User: My target is a peptidyl-prolyl cis-trans isomerase from Coriobacteriia. How does this minibinder sit on it?

Target: MNMDLGSTVTLVYTGKLEDGTVFGYATEENPMVFQTGMDMAIDGFEKEILAMEGIEGEKKTFTVGQYDAYGEYLDDYVAVIPTHQIPKRDIKVGSRLWMANDEGEPTLGTVIEIEGGNAKFDLNHPLAGKDLTFEVEIKSVEAAPENFVSEHEKRQHMKEQSKLLGGDQGESYR

Starting binder: MLEALKRLKEKYEELEEKGFAGLYSPSYLVKDFFEEFAEEGNKSKDYYFEFKLKGKKWRLYPN

This is the structural model for those sequences.
Amino acid sequence: MNMDLGSTVTLVYTGKLEDGTVFGYATEENPMVFQTGMDMAIDGFEKEILAMEGIEGEKKTFTVGQYDAYGEYLDDYVAVIPTHQIPKRDIKVGSRLWMANDEGEPTLGTVIEIEGGNAKFDLNHPLAGKDLTFEVEIKSVEAAPENFVSEHEKRQHMKEQSKLLGGDQGESYR
Amino acid sequence: MLEALKRLKEKYEELEEKGFAGLYSPSYLVKDFFEEFAEEGNKSKDYYFEFKLKGKKWRLYPN
């Protein structure tokens, strides 16, 4: 029996890269608590948790491929910025500066090279291009509330409402 | 630095400290950022450097 969408899960985990490097963890002293259906976790993680029975002590090891995690690493997702536009204290490899695009998406850019009066910033997520392996144990599951509406359902409702208001007139009148 | 960016930075650091590294969805991290950034950015006098990357305009807020 799989967990219901909207359940609140308390779990512990260790997250590892292909080479065994630990990128994240949660312990019994400081467990991870998240509600499924709220877009809190990356898609691949949530999918695997929802497939579990959801009983206390249940363990699972699974790998989330990059396309269900943080996507592929893009070699050309790199910006070259003149160093005079950067605070002097940040003109060094490893410095991190926040950026945002015209769609309101932020990223934390990392200086990967300084040469010729320019700093090269990598705008990729630090885990981009990586398959993520999780070793999880369920500590508890709280049932979904009555009348739970997932974030996916909320987005679908907004799309349908926008269509009715936005003038797909052939469909709206019939 | 814009207040929206300060809050985003604080949330990011908090999530990393709580073991959410490699688990949080980007949309969860930025859930409220877009509205705050749009409102604050239109009225802010903070310096920024604008550049293009992959067909989008980006702003670097160095302070």
């Amino acid at each position: 029996m799989n967990m219901d969408l909207g359940s609140t899960v308390t779990l512990v985990y260790t997250g590892k890269l292909e080479d065994g490097t630990v990128f994240g963890y949660a312990t019994e002293e400081n467990p991870m608590v998240f509600q499924t259906g709220m877009d809190m976790a990356i898609d691949g993680f949530e999918k695997e948790i929802l497939a579990m029975e959801g009983i206390e002590g249940e363990k699972k090891t699974f790998t989330v491929g990059q396309y269900d995690a943080y996507g592929e690493y893009l070699d050309d997702y790199v910006a070259v910025i003149p160093t005079h536009q950067i605070p002097k204290r940040d003109i060094k490899v490893g410095s991190r500066l926040w950026m945002a695009n015209d769609e309101g998406e932020p990223t934390l850019g990392t200086v990967i090279e300084i040469e010729g009066g320019n700093a090269k910033f990598d705008l990729n997520h630090p885990l981009a291009g990586k398959d993520l392996t999780f070793e999880v144990e369920i500590k508890s599951v709280e049932a979904a509330p009555e009348n739970f509406v997932s974030e996916h359902e909320k987005r679908q409702h907004m799309k349908e409402q926008s269509k009715l208001l936005g003038g797909d007139q052939g469909e709206s009148y019939r | 630095m814009l207040e929206a960016l300060k809050r985003l930075k604080e949330k990011y650091e908090e999530l990393e400290e709580k073991g959410f590294a490699g688990l949080y969805s980007p949309s969860y991290l930025v859930k409220d950022f877009f509205e705050e950034f749009a409102e604050e950015g239109n009225k802010s006098k903070d310096y920024y450097f604008e550049f293009k990357l992959k067909g989008k305009k980006w702003r670097l807020y160095p302070n």

Advisor: The binder's first helix rests on target W98, and the following loop tucks L23 among target Y13, M32 and F45. Its second helix reaches target G104 and P106, while two strands cover the target's surface around I81 and M99. All structures and binding changes here come from computation, not measurement. Each step mutates the baseline, the best binder so far, and only improvements carry forward.

User: What does K9->F do in the first helix?

Advisor: The modelled interaction gets weaker. Phenylalanine touches target W98, as lysine does, so the local contacts offer no explanation. Farther away, binder L23 loses a backbone hydrogen bond to target Y70.

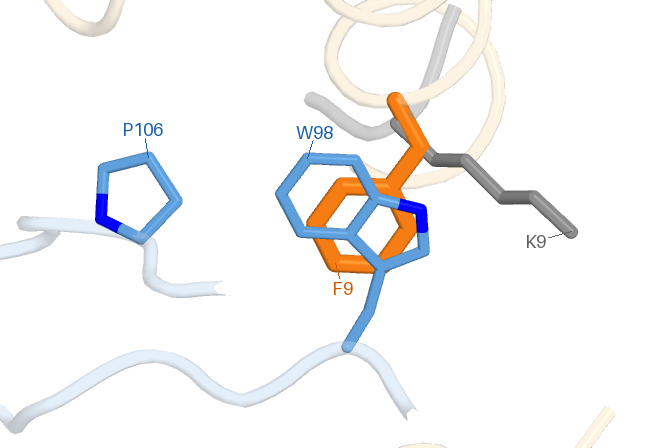
K9->F near target W98 and P106, with the old side chain gray, the new one orange and target residues blue. In every panel, a dashed line is a polar contact in that particular model; some don't hold up in repeat predictions, and the text doesn't count them.

User: And L5->N, a turn earlier?

Advisor: It is predicted to diminish binding. Asparagine still meets target W98, but a polar amide probably suits that ring less than leucine does.

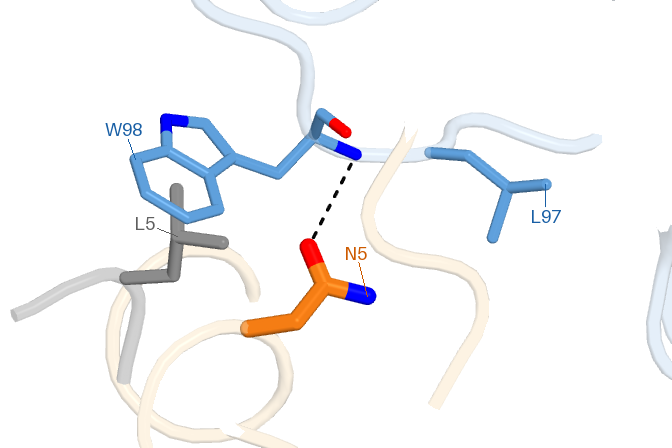
L5->N beside target L97 and W98.

User: What about L60->E in the second strand?

Advisor: Predicted binding falls sharply. Leucine sits against target I81, L97 and M99, a hydrophobic patch where burying a charge would be costly. That is an inference, since the variant cannot be placed reliably.

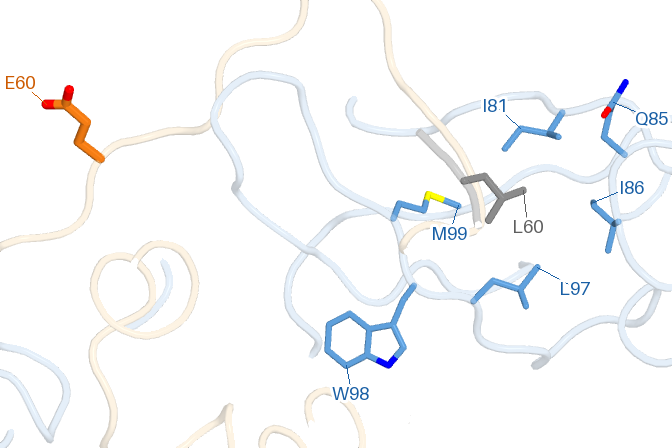
L60->E laid onto the earlier design's pose, near target I81, L97 and M99.

User: How does F34->K fare in the second helix?

Advisor: The modelled interaction gets stronger, making this the baseline. Lysine keeps phenylalanine's contact with target G104, and binder K18 now reaches target N30. A positive charge may suit this target loop, which carries the acidic D102, E103 and E105.

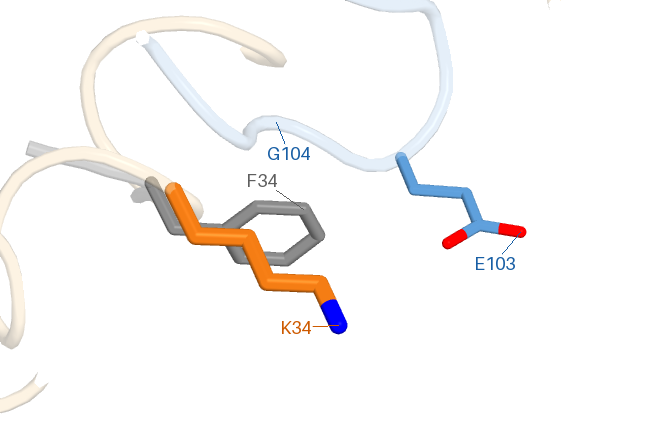
F34->K beside target E103 and G104.

User: What happens with W58->T in the second strand?

Advisor: Predicted binding is about unchanged. Tryptophan spans target Y77, M99, A100, N101, T107 and L123, whereas threonine touches only N101. New contacts elsewhere, including binder Y48 with target P87, may compensate.

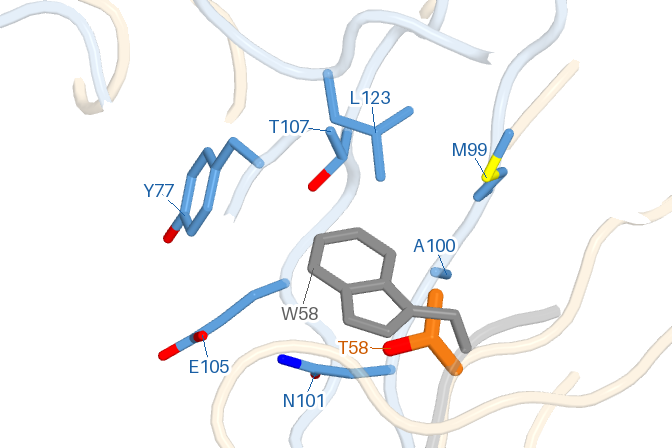
W58->T among target Y77, M99, N101, T107 and L123.

User: And K56->I on the same strand?

Advisor: The modelled interaction holds steady. Isoleucine stays against target N101 but gives up lysine's salt bridges to target E103 and E105. Binder K34 pairs with that E105 instead, perhaps offsetting the loss.

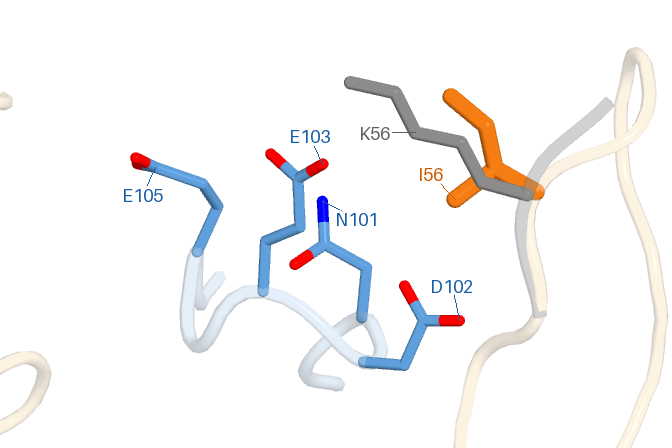
K56->I near target N101, E103 and E105.

User: What does Y48->L do in the first strand?

Advisor: This mutation is predicted to boost binding, and it joins K34 in the baseline. Tyrosine has no stable partner, while leucine rests on target P87, a plausible nonpolar match. Binder K34 also gains a salt bridge to target E105, so the benefit may not be wholly local.

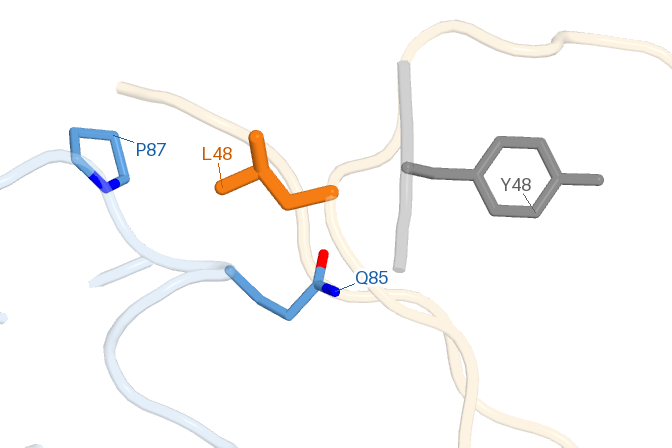
Y48->L beside target Q85 and P87.

User: Back on the second strand, what about W58->N?

Advisor: The computed interaction weakens. Asparagine hydrogen-bonds to target T107 but loses tryptophan's broad contact, including target M99 and L123. Threonine is tolerated on the earlier baseline, so lost bulk alone is an incomplete explanation; threonine's greater preference for strands may matter.

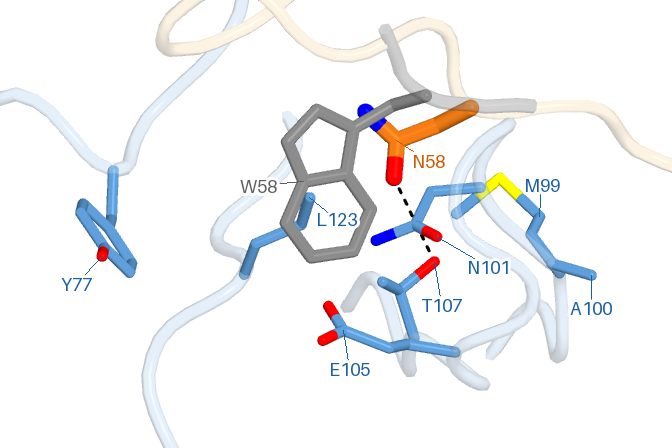
W58->N among target M99, N101, T107 and L123.

User: How about L5->Y in the first helix?

Advisor: Binding is predicted to diminish. Tyrosine keeps leucine's contact with target W98, but binder G19 loses its backbone pairing with target Y25. The larger ring may shift how the binder sits.

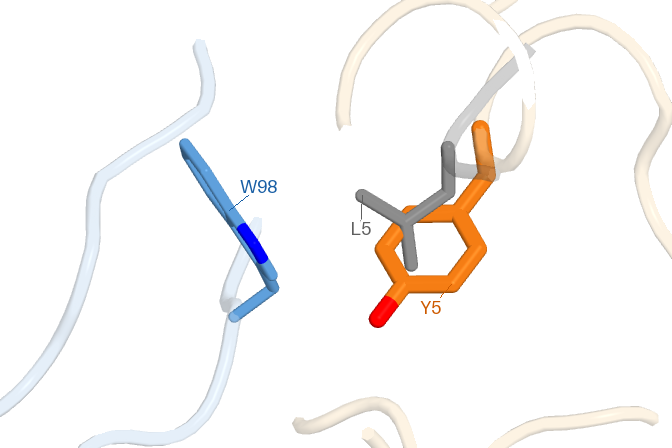
L5->Y beside target W98.

User: And L53->F in the first strand?

Advisor: It makes little difference to predicted binding. Phenylalanine retains target Y77, V78 and L123 and adds A79. Binder F51 and W58 lose touch with target L123, so the changes may cancel.

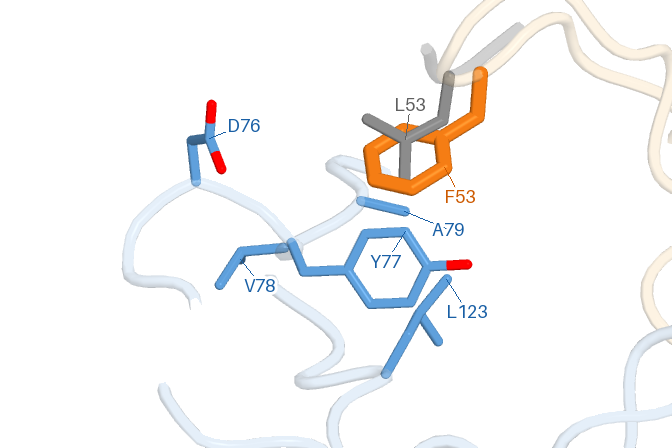
L53->F near target Y77, V78, A79 and L123.

User: What comes of A21->Q, in the loop between the helices?

Advisor: The modelled interaction stays much the same. Alanine only grazes target Y13, F23 and G24. Glutamine hydrogen-bonds to that Y13, but through its backbone, so the longer side chain seems to add little.

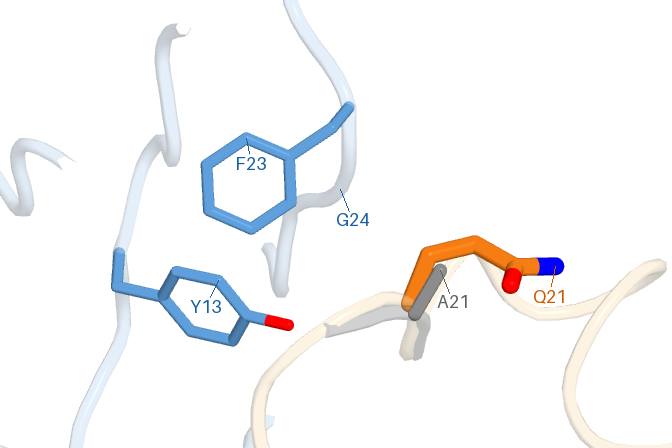
A21->Q near target Y13, F23 and G24.

User: What about F37->I in the second helix?

Advisor: The modelled interaction strengthens, and I37 enters the baseline alongside K34 and L48. Its contacts move from target D102 and G104 to G104 and P106. Proline's nonpolar ring is probably a better partner for a hydrophobic side chain than aspartate is. Binder M1 also reaches target W98.

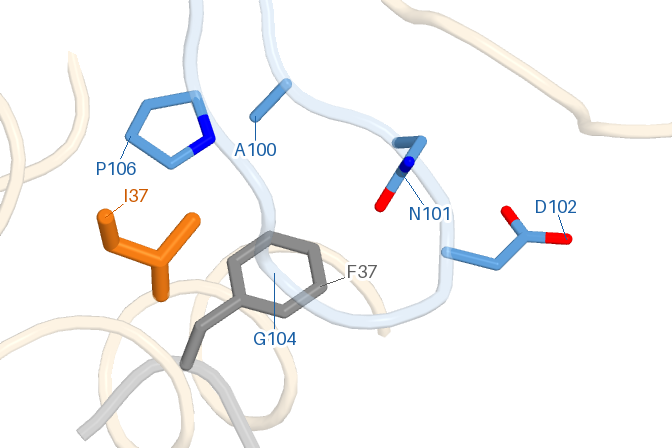
F37->I beside target D102, G104 and P106.

User: How does L5->Q compare with that baseline?

Advisor: It is predicted to diminish binding greatly. Where leucine lies against target W98, glutamine merely brushes W98, M99 and A100. As with asparagine, an amide seems a poor substitute for hydrocarbon here.

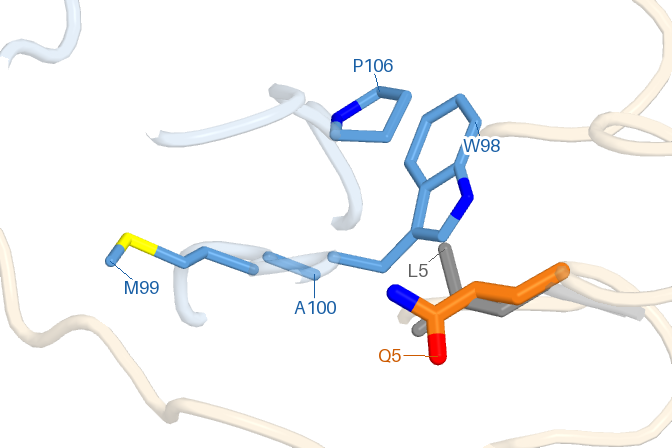
L5->Q near target W98, M99 and A100.

User: And Y61->R in the second strand?

Advisor: The modelled interaction gets much weaker. Tyrosine contacts target M99 while its backbone hydrogen-bonds to that of target W98. Arginine loses both interactions and only skims W98, suggesting that the aromatic side chain helps hold the strand in place.

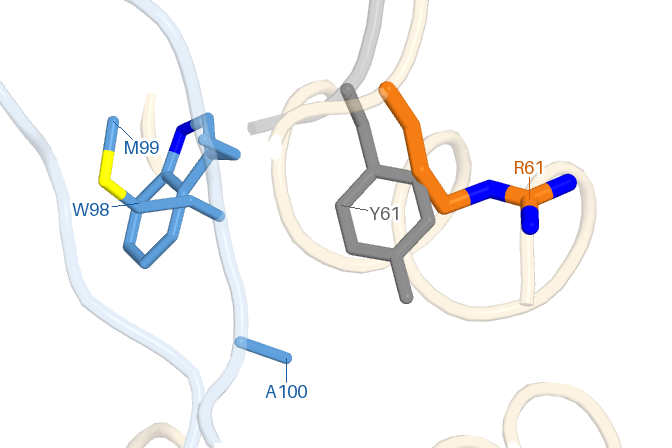
Y61->R beside target W98, M99 and A100.

User: Next door, what does L60->F do?

Advisor: Predicted binding drops steeply. Phenylalanine keeps target L97 and M99 but trades I81 and F121 for P87, and binder F49 shifts toward target F121. The site appears to select for shape as well as hydrophobicity.

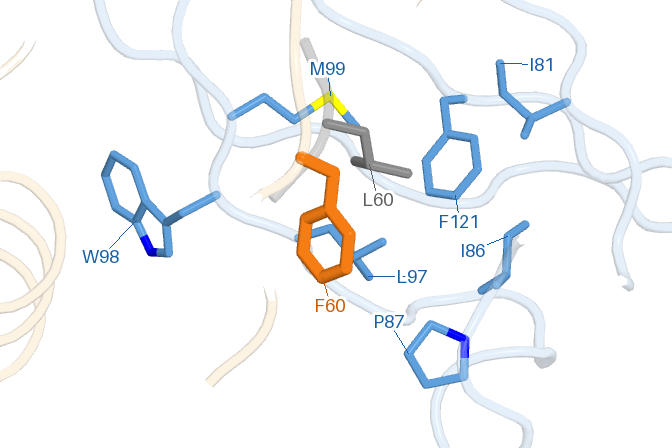
L60->F among target I81, P87, L97, M99 and F121.

User: What about K57->T, earlier in that strand?

Advisor: Computed binding hardly moves. Both residues touch target D102 and pair with it backbone to backbone, a bond that needs no lysine side chain.

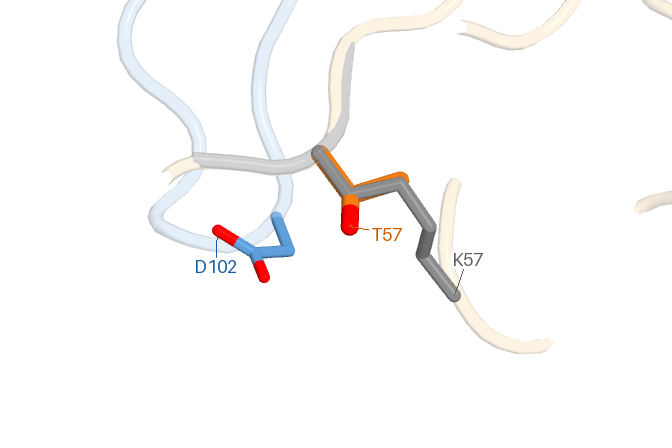
K57->T beside target D102.

User: How does Y28->K fare in the second helix?

Advisor: It weakens the modelled interaction. Lysine keeps target D39 and forms a salt bridge with D43, but loses M40. Binder E16 also loses its salt bridge to target R96. The new charge pair apparently cannot repay the lost ring contact and wider rearrangement.

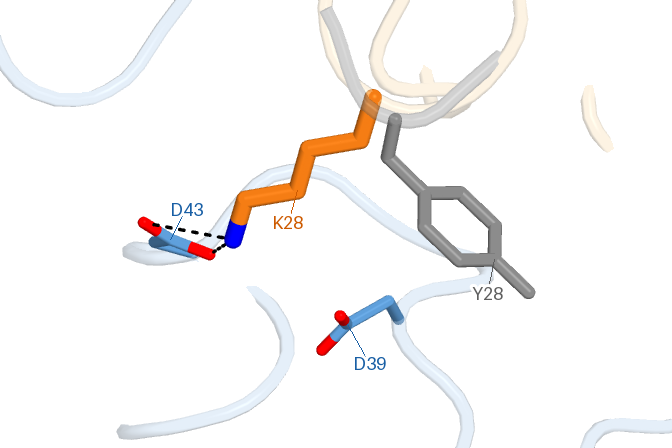
Y28->K near target D39 and D43, with the old binder laid onto the new pose.

User: And K56->Y in the second strand?

Advisor: Predicted binding stays level. Tyrosine contacts target N101 and E103 without lysine's salt bridges to E103 and E105. Together with the isoleucine step, this suggests those bridges are dispensable.

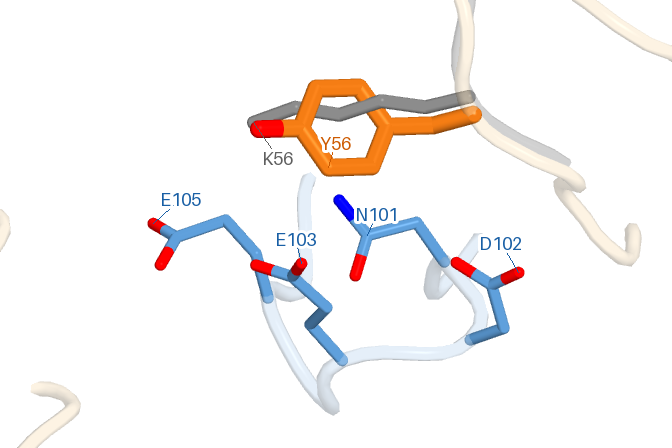
K56->Y near target N101, E103 and E105.

User: What does L5->D do in the first helix?

Advisor: The mutation is expected to diminish binding. Aspartate makes no lasting target contact, and binder M1 and L8 also leave target W98 as binder L15 and F20 move onto it. A charge beside that ring probably displaces the helix.

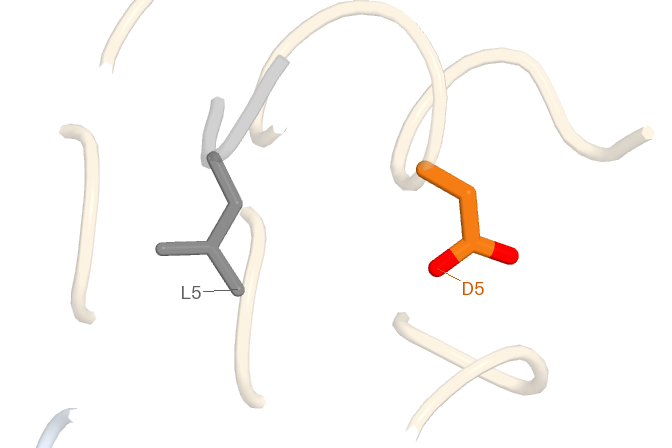
L5->D with the old binder laid onto the new pose and no target residue close enough to draw.

User: Which design comes out best overall?

Advisor: The one combining F34->K, Y48->L and F37->I. Its modelled interaction is far stronger than the starting binder's, and its interface is predicted with confidence.

Final binder: MLEALKRLKEKYEELEEKGFAGLYSPSYLVKDFKEEIAEEGNKSKDYLFEFKLKGKKWRLYPN

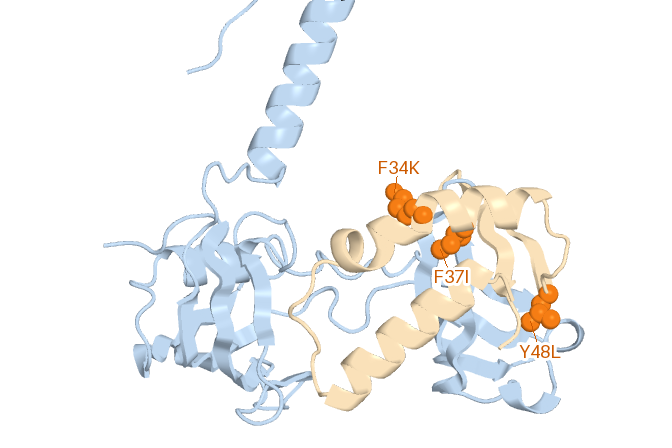
The final complex, target pale blue and binder pale orange, with binder K34, I37 and L48 as orange spheres.

User: So what does this target want from a binder?

Advisor: The predictions favor well-fitted hydrophobic side chains around target L97, W98 and M99: leucine at binder positions 5 and 60, and tyrosine at 61, on a strand paired with the target's backbone. They also favor binder L48 on target P87, binder I37 on target P106, binder Y28 on target M40, and binder K34 beside the target's acidic loop. Binder L23, F49 and F51 make nonpolar contacts too, though no step tests them.

Binder positions 21, 53, 56 and 57 tolerate the mutations tried, and 58 accepts threonine but fares worse with asparagine. The predictions argue against polar residues or tyrosine at 5, phenylalanine at 9 and lysine at 28. The largest predicted losses come from glutamine at 5, glutamate or phenylalanine at 60, and arginine at 61.